Side-chain replacements in a nanobody against the RGS18 domain

The starting design was a 122-residue nanobody modelled against the RGS domain of mouse Regulator of G-protein signaling 18, lying across helices and loops with all three CDRs and part of its framework. None of these binders was made or assayed; structures and outcomes alike are computed.

Target sequence: SFDKLLSHRDGVDAFTRFLKTEFSEENIEFWVACEDFKKCKEPQQIILKAKAIYEKFIQNDAPKEVNIDFHTKEVIAKSIAQPTLHSFDTAQSRVYQLMEHDSYKRFLKSETYLHLI

Starting nanobody: ELQLVESGGGLVQAGGSLTVSCAASGRTISNSRSAWSRQAPGKERELVAGIKKNNTLKYADTVKGRFTISRDNAKNTLYLQMNSLKPEDTAMYYCAAPGFDPERGYPYKWYWGQGTQVTVSG

Co-folded model of the target and the binder:
């Protein structure tokens, strides 16, 4: 399953390599960054990491901008001054579902996946 | 709904040049990333070139210096200029762009065109 693939470092690495062949590696990079962000325990670290994720992946013309709807981006933008560990949950879920229902299906047929198993 | 139609393929001699194009309809492609991929017989589809919303470009190592991706926003069209063509460039060339999946309501998925055949002889 996609959930199982992403629970292993080798699985994430292989899927990242596959997404590079489809010019879409920002999706898995964002997902991983959000997983790491949710491990933050210190309030100041939450603020710094949330701003970093926003600037890298979410704001308009970000260097690794993920392709999500405008409304989701706006909700994040309004929350970024006082972020929580849940600030990216909706965006992370949308990107996960995109990968699961689109890229992952092609990945399972790829040479990259066949070499992993 | 996003539709992508490739054109401009054909037969060309090694060392020659060819431009393929991809007309998009249903949504504007300049507000997201777009890409050209190719699939040779018996091979997996591979990324050839990509262009991001902010105009950052990416090329496969095998085509760097020979191919140029560009976008005409007024015509909603993606281009691939191919120079110094080699027999190894023979493939079906597909354009790709993200589009919203209305059935699932999810963020954009990749849509692909039907492709245009490029055959390099010699």
């Amino acid at each position: 399953s996609f959930d199982k693939l992403l629970s292993h470092r080798d699985g994430v690495d292989a899927f990242t390599r596959f997404l590079k062949t489809e010019f879409s590696e920002e999706n898995i990079e964002f997902w991983v960054a959000c997983e790491d962000f949710k491990k933050c325990k210190e309030p100041q670290q939450i603020i710094l990491k949330a701003k970093a994720i926003y600037e890298k992946f979410i704001q308009n013309d970000a260097p690794k901008e993920v392709n999500i709807d405008f409304h989701t981006k706006e909700v994040i933008a309004k929350s970024i001054a006082q972020p929580t560990l849940h600030s990216f949950d909706t965006a992370q879920s949308r990107v996960y579902q995109l990968m699961e229902h689109d890229s992952y299906k092609r990945f399972l047929k790829s040479e990259t996946y066949l070499h992993l198993i | 709904e996003l539709q992508l139609v490739e054109s401009g393929g054909g037969l060309v001699q090694a060392g020659g040049s060819l431009t393929v194009s991809c007309a998009a309809s249903g949504r504007t492609i300049s507000n997201s990333r777009s890409a050209w991929s190719r699939q040779a017989p018996g091979k997996e589809r591979e990324l050839v070139a990509g262009i991001k919303k902010n105009n950052t470009l990416k090329y496969a190592d095998t085509v760097k210096g020979r191919f140029t991706i560009s976008r005409d926003n007024a015509k909603n069209t993606l281009y691939l200029q191919m120079n110094s063509l080699k027999p190894e460039d023979t493939a079906m060339y597909y354009c790709a762009a993200p589009g919203f999946d209305p059935e699932r309501g999810y963020p954009y998925k990749w849509y692909w065109g039907q492709g245009t055949q490029v055959t390099v002889s010699g």

Numbering runs sequentially along each chain, without an antibody scheme. The binder's R33, L47, K52 and K58 gathered around target F23, a loop residue. Binder R33 and K53 formed salt bridges with target E26 and E65, respectively, while CDR3 reached target N67, H101 and D102. Each variant was built on, and compared with, the best design so far, which I call the baseline.

K52R changed a CDR2 lysine that lay against target F23 and hydrogen-bonded to the P63 backbone. The variant was predicted to bind better and became the baseline. The arginine kept F23 and formed salt bridges with target E25 and E26, despite the nearby positive charge of K64. Its broad guanidinium group probably suited that acidic pair.

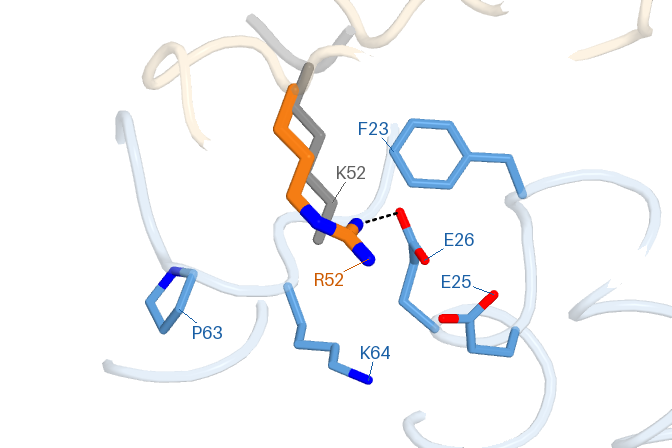
K52R, with the old side chain gray, the new one orange, and target F23, E25, E26, P63 and K64 blue. Only one of the repeated predictions is pictured each time, with dashes for its possible hydrogen bonds; the text counts only contacts that most of the models share.

Y106G+P107L+K109I altered three CDR3 residues that contacted target Q97, N67 and D102, respectively. My guess from the model is that binding was unchanged, and the baseline stayed. The glycine had no steady partner, but the leucine met target Q97 and the isoleucine L98 and D102, so gains may have offset losses.

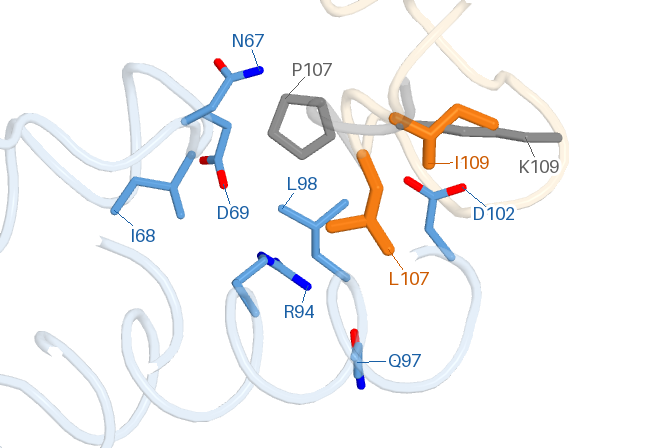
P107L and K109I near target N67, Q97, L98 and D102.

R33N shortened a CDR1 arginine that touched target F23 and S24 and formed a salt bridge with E26. Upon this replacement, the complex was predicted to form more readily, and it was carried forward. The asparagine still lay against F23 and hydrogen-bonded to E26. With binder R52 already pairing with that glutamate, a second arginine may have been more crowding than help.

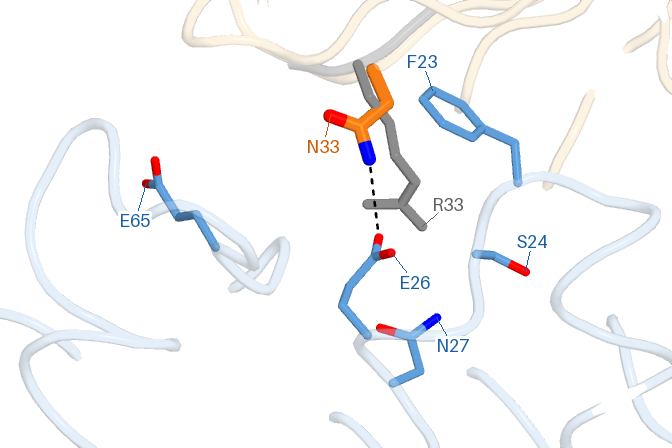
R33N beside target F23, S24 and E26.

K109I, on its own, replaced the lysine resting against target D102. The variant was predicted to bind about equally and was not kept. The isoleucine rested on D102 too, which suggests that this contact did not depend on a positive charge.

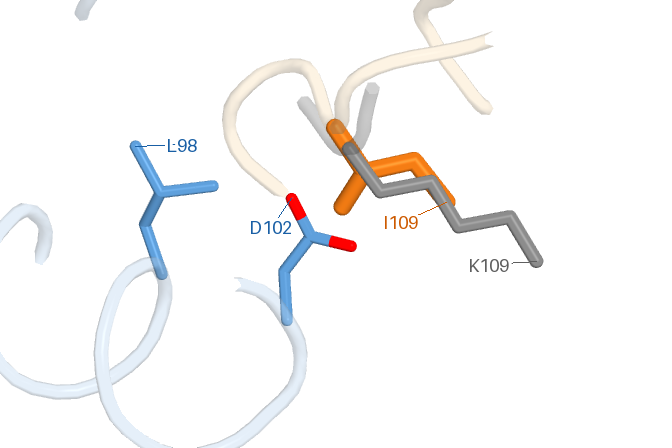
K109I with target L98 and D102.

S34A+K58Y+W110S spanned all three CDRs. The serine had grazed target F23, the lysine had touched F23 and paired with E25, and the tryptophan had hydrogen-bonded to the E22 backbone and, through its own backbone, to D102. I read the prediction as slightly stronger binding, and all three entered the baseline. The alanine remained marginal, the tyrosine lay against F23, and the new serine added a side-chain hydrogen bond to D102. Either aromatic packing or that bond could have helped, but their effects were not separated.

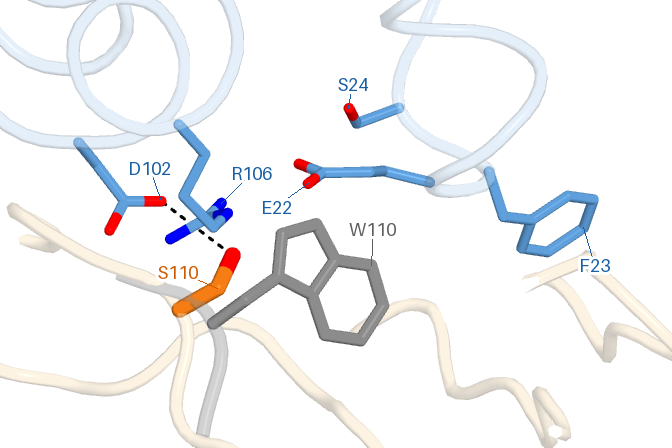
W110S among target E22, F23, D102 and R106.

A34D+R52K+K53N changed the alanine at the edge of target F23, the arginine contacting F23, E26, P63 and K64, and the lysine bonded to N60 and E65. The modelled complex formed far less readily. The new lysine lost the bonds to E26 and P63, the asparagine offered E65 only a hydrogen bond, and the aspartate found no real partner. Making the binder more negative beside this acidic surface was plausibly costly, though no single replacement can be blamed.

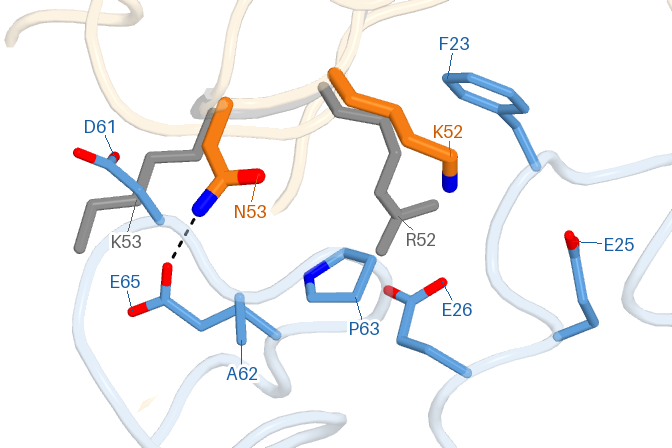
R52K and K53N facing target F23, E26, P63 and E65.

P98S replaced a CDR3 proline lying against target N67. The variant was expected to bind about as well, and the proline stayed. Serine made the same contact, so the ring itself seemed dispensable.

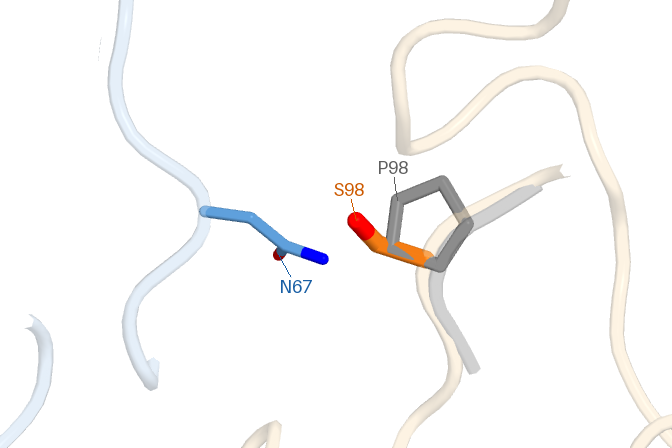
P98S next to target N67.

G50L put a side chain on a CDR2 glycine that only brushed target F23. By the prediction, this weakened binding greatly. The model could not place the nanobody reliably, leaving no new contacts to interpret. I suspect the glycine left room for the F23 ring and leucine filled it.

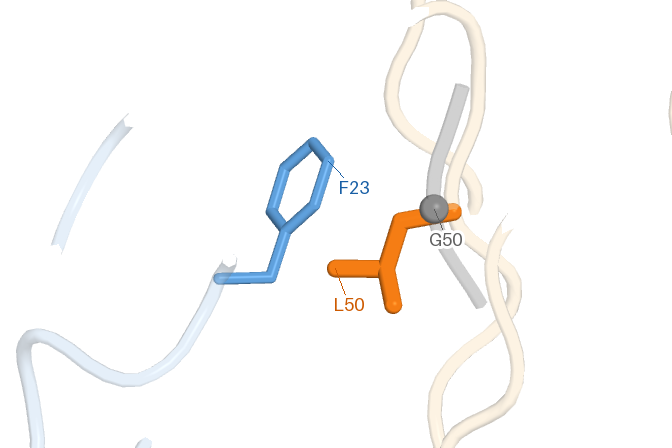
G50L beside target F23.

I51P+R52Y+S110Y changed an isoleucine scarcely touching target F23, the arginine paired with E26, and the serine bonded to D102. The complex was computed to form much less readily, with no dependable docking geometry. Proline could have distorted the CDR2 backbone, and the tyrosines removed a charge and added bulk, but any of these might have been responsible.

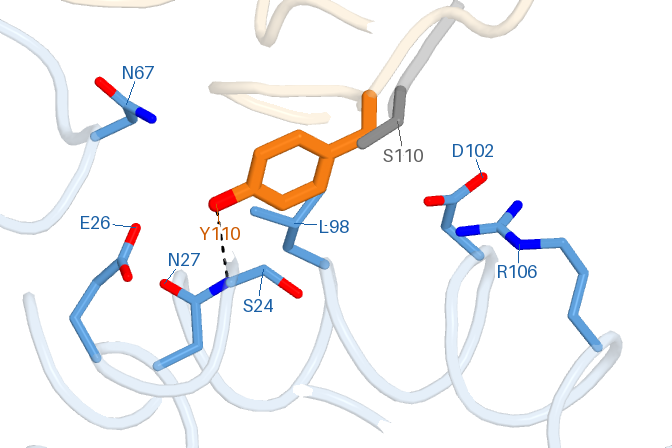
S110Y near target S24, L98, D102 and R106.

R52K+N54A+Y106A altered that same arginine, an asparagine against target D61, and a tyrosine touching D69 and R94 and bonded to Q97. The variant was predicted to bind worse. Binder A54 kept its contact, A106 had no steady one, and K52 paired with target E25 and E26 but lost the P63 backbone bond. This fitted the earlier preference for arginine at 52, without isolating it.

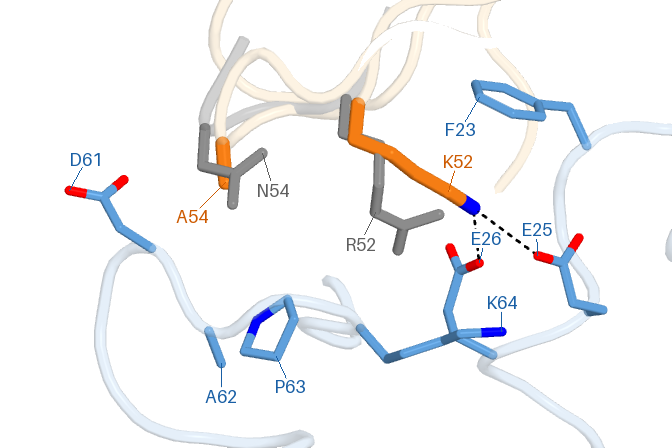
R52K and N54A with target E25, E26, D61 and P63.

N33Y+G50L+Y58W enlarged three residues around target F23, including the asparagine bonded to E26. My reading of the model is that binding became far weaker. No trustworthy arrangement emerged. G50L alone had done similar damage, so little can be concluded about the two aromatic replacements.

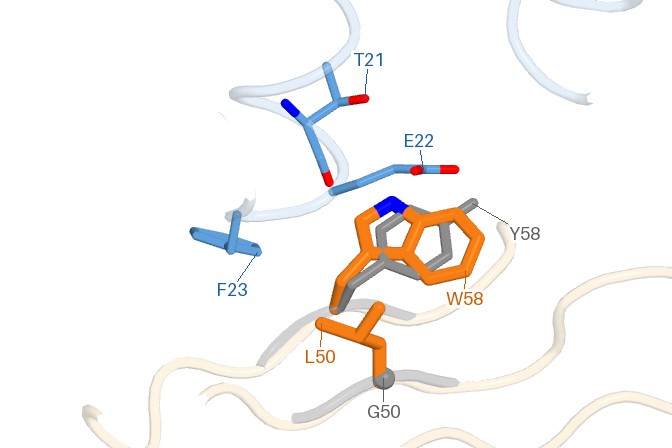
Y58W and G50L near target T21, E22 and F23, with the old binder laid onto the new pose.

P107Y replaced a proline resting on target N67 and I68. The complex was predicted to form as readily as before, and the baseline held. The tyrosine instead reached target R94 and Q97, hydrogen-bonding to the latter. It apparently traded one patch for another of similar worth.

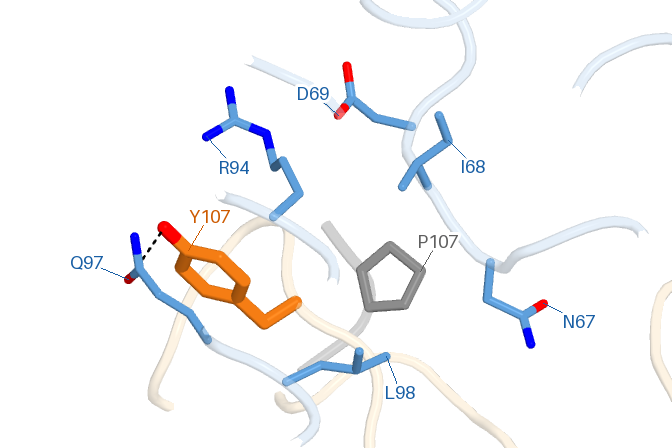
P107Y among target N67, I68, R94 and Q97.

N33D+Y106G+P107L changed the asparagine bonded to target E26, the tyrosine on D69, R94 and Q97, and the proline on N67 and I68. The variant was predicted to bind far worse. The aspartate kept F23 but put a negative charge beside E26, the glycine made no lasting contact, and the leucine moved to Q97. Repulsion was a tempting explanation, since the two CDR3 replacements had been tolerated together, albeit in a different background.

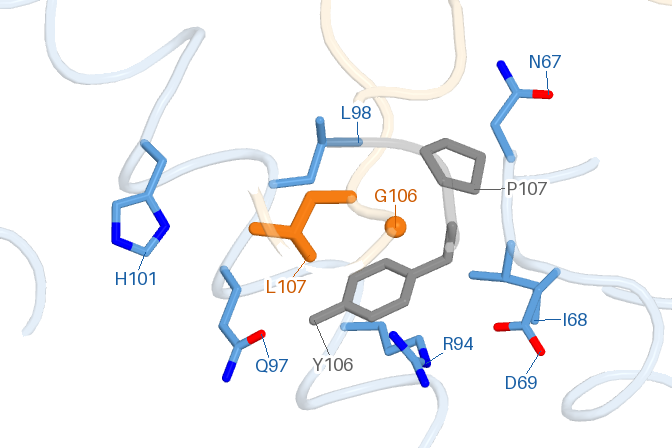
P107L and Y106G near target N67, D69, R94 and Q97.

N33D+P107L+S110T repeated two of those replacements, left binder Y106 intact, and changed the serine bonded to target D102. Going by the model, binding was about unchanged, and the variant was not adopted. The threonine kept both bonds to D102, the leucine touched R94 and Q97, and the aspartate still sat near E26. That repulsion alone therefore could not explain the preceding loss, which probably depended on the combination.

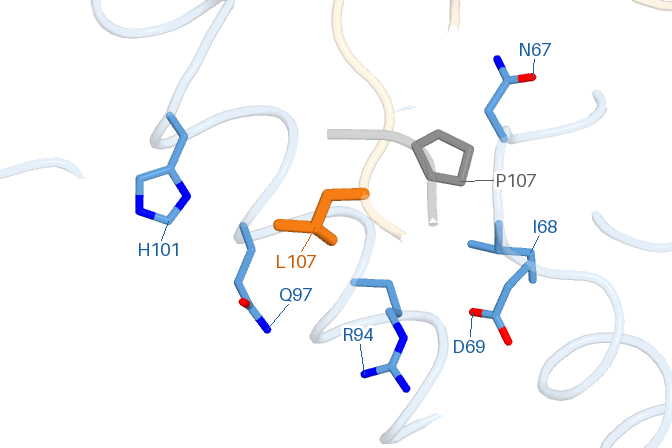
P107L with target N67, I68, R94 and Q97.

G50Y placed an aromatic ring on the glycine bordering target F23. Upon this replacement, the computed complex formed far less readily, and its geometry was uncertain. Aliphatic and aromatic side chains had now each failed here alone, pointing to a lack of space.

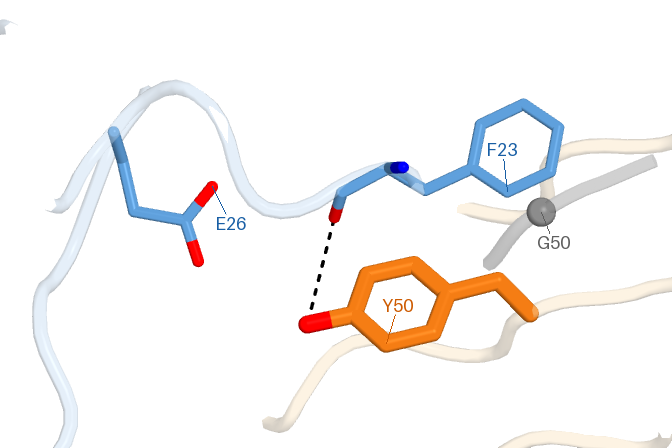
G50Y beside target F23 and E26.

N33V+G50Y+S110E combined that replacement with changes to the residues bonded to target E26 and D102. The variant was expected to bind far worse and could not be docked with confidence. A glutamate near D102 might have been repelled, but G50Y was enough to account for the result.

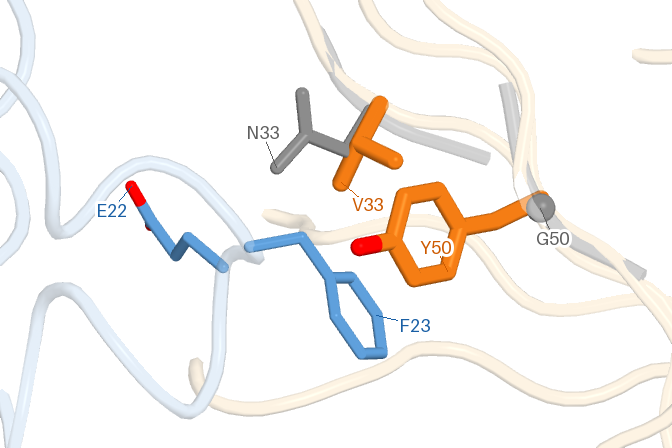
N33V and G50Y near target E22 and F23, with the old binder superposed on the new pose.

Y108L replaced a CDR3 tyrosine that both leaned on target H101 and hydrogen-bonded to it. My guess from the prediction is that binding weakened slightly. The leucine left H101 and touched target Q97, perhaps recovering part of the lost packing.

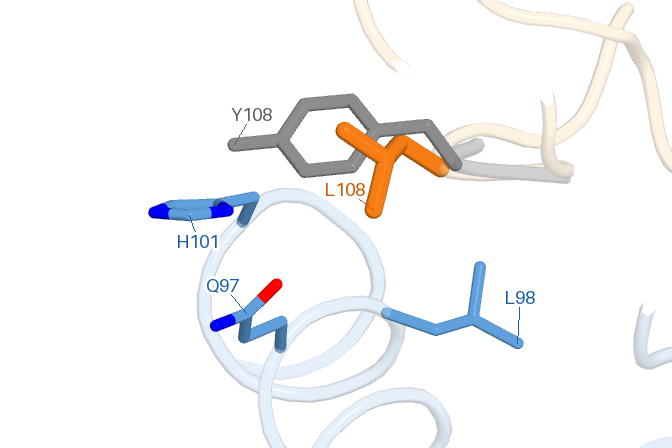
Y108L with target Q97, L98 and H101.

Y106G, by itself, removed the side chain contacting target D69, R94 and Q97. The modelled complex formed about as readily, and the baseline was retained. The glycine held no steady contact, but binder F100 picked up target N67 and L98, possibly in compensation. The large loss with N33D+Y106G+P107L thus seemed to require replacements acting together, in a way the contacts did not explain.

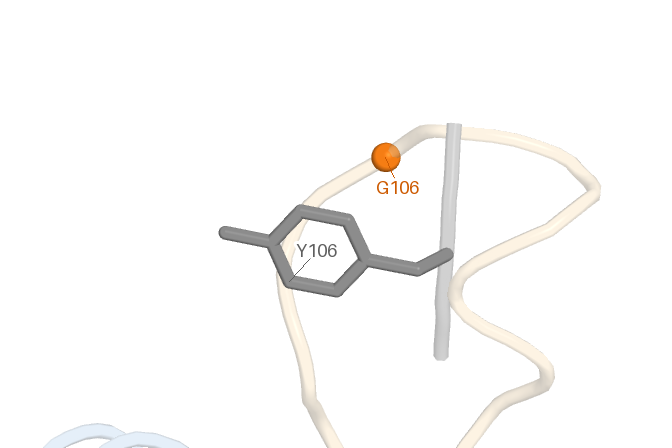
Y106G, with the old binder laid onto the new pose and no target residue close enough to draw.

Y108T put a small polar residue in place of the tyrosine on target H101. The variant was predicted to bind worse. The threonine lost H101 and only skimmed target L98 and D102. Together with the milder cost of leucine, this suggested that the position rewarded size and reach.

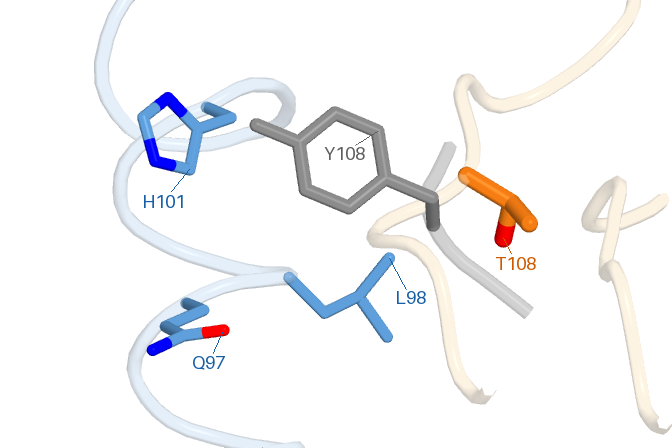
Y108T near target Q97, L98 and H101.

The best design overall carried R33N+S34A+K52R+K58Y+W110S. It was predicted to bind far better than the start, with a confidently modelled interface.

Its sequence: ELQLVESGGGLVQAGGSLTVSCAASGRTISNSNAAWSRQAPGKERELVAGIRKNNTLYYADTVKGRFTISRDNAKNTLYLQMNSLKPEDTAMYYCAAPGFDPERGYPYKSYWGQGTQVTVSG

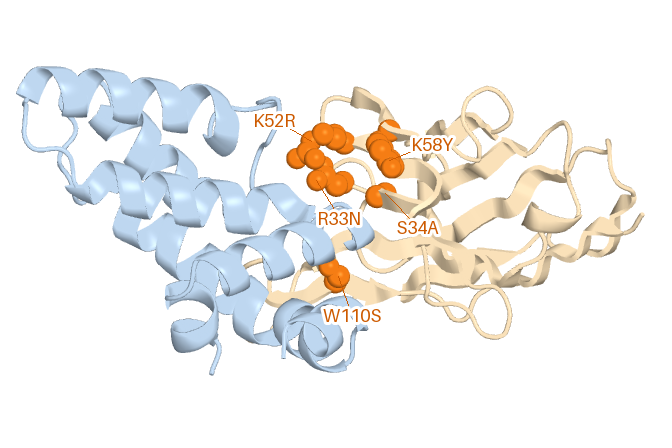
The whole final complex, with the target pale blue, the binder pale orange, and side chains that differ from the start as orange spheres.

The predictions favor a binder that surrounds target F23 without crowding it. Binder N33, A35, L47, R52 and Y58 supplied that packing, while G50 appeared to supply the room. For the neighboring acidic surface, they favor arginine at binder position 52 and, alongside it, a compact neutral hydrogen-bond donor at 33, both engaging target E26. The lysine at 53, paired with target E65, looks worth keeping, though it was never changed alone.

In CDR3, they favor tyrosine at 108 against target H101, and accommodate a small hydroxyl side chain at 110 bonded to target D102. Binder positions 98, 106, 107 and 109 each tolerated a single replacement with little predicted effect. The clearest thing to avoid is bulk at position 50. The predictions also caution against making the binder more negative opposite target E26 and E65, and against assuming that replacements tolerated in separate variants will be tolerated together.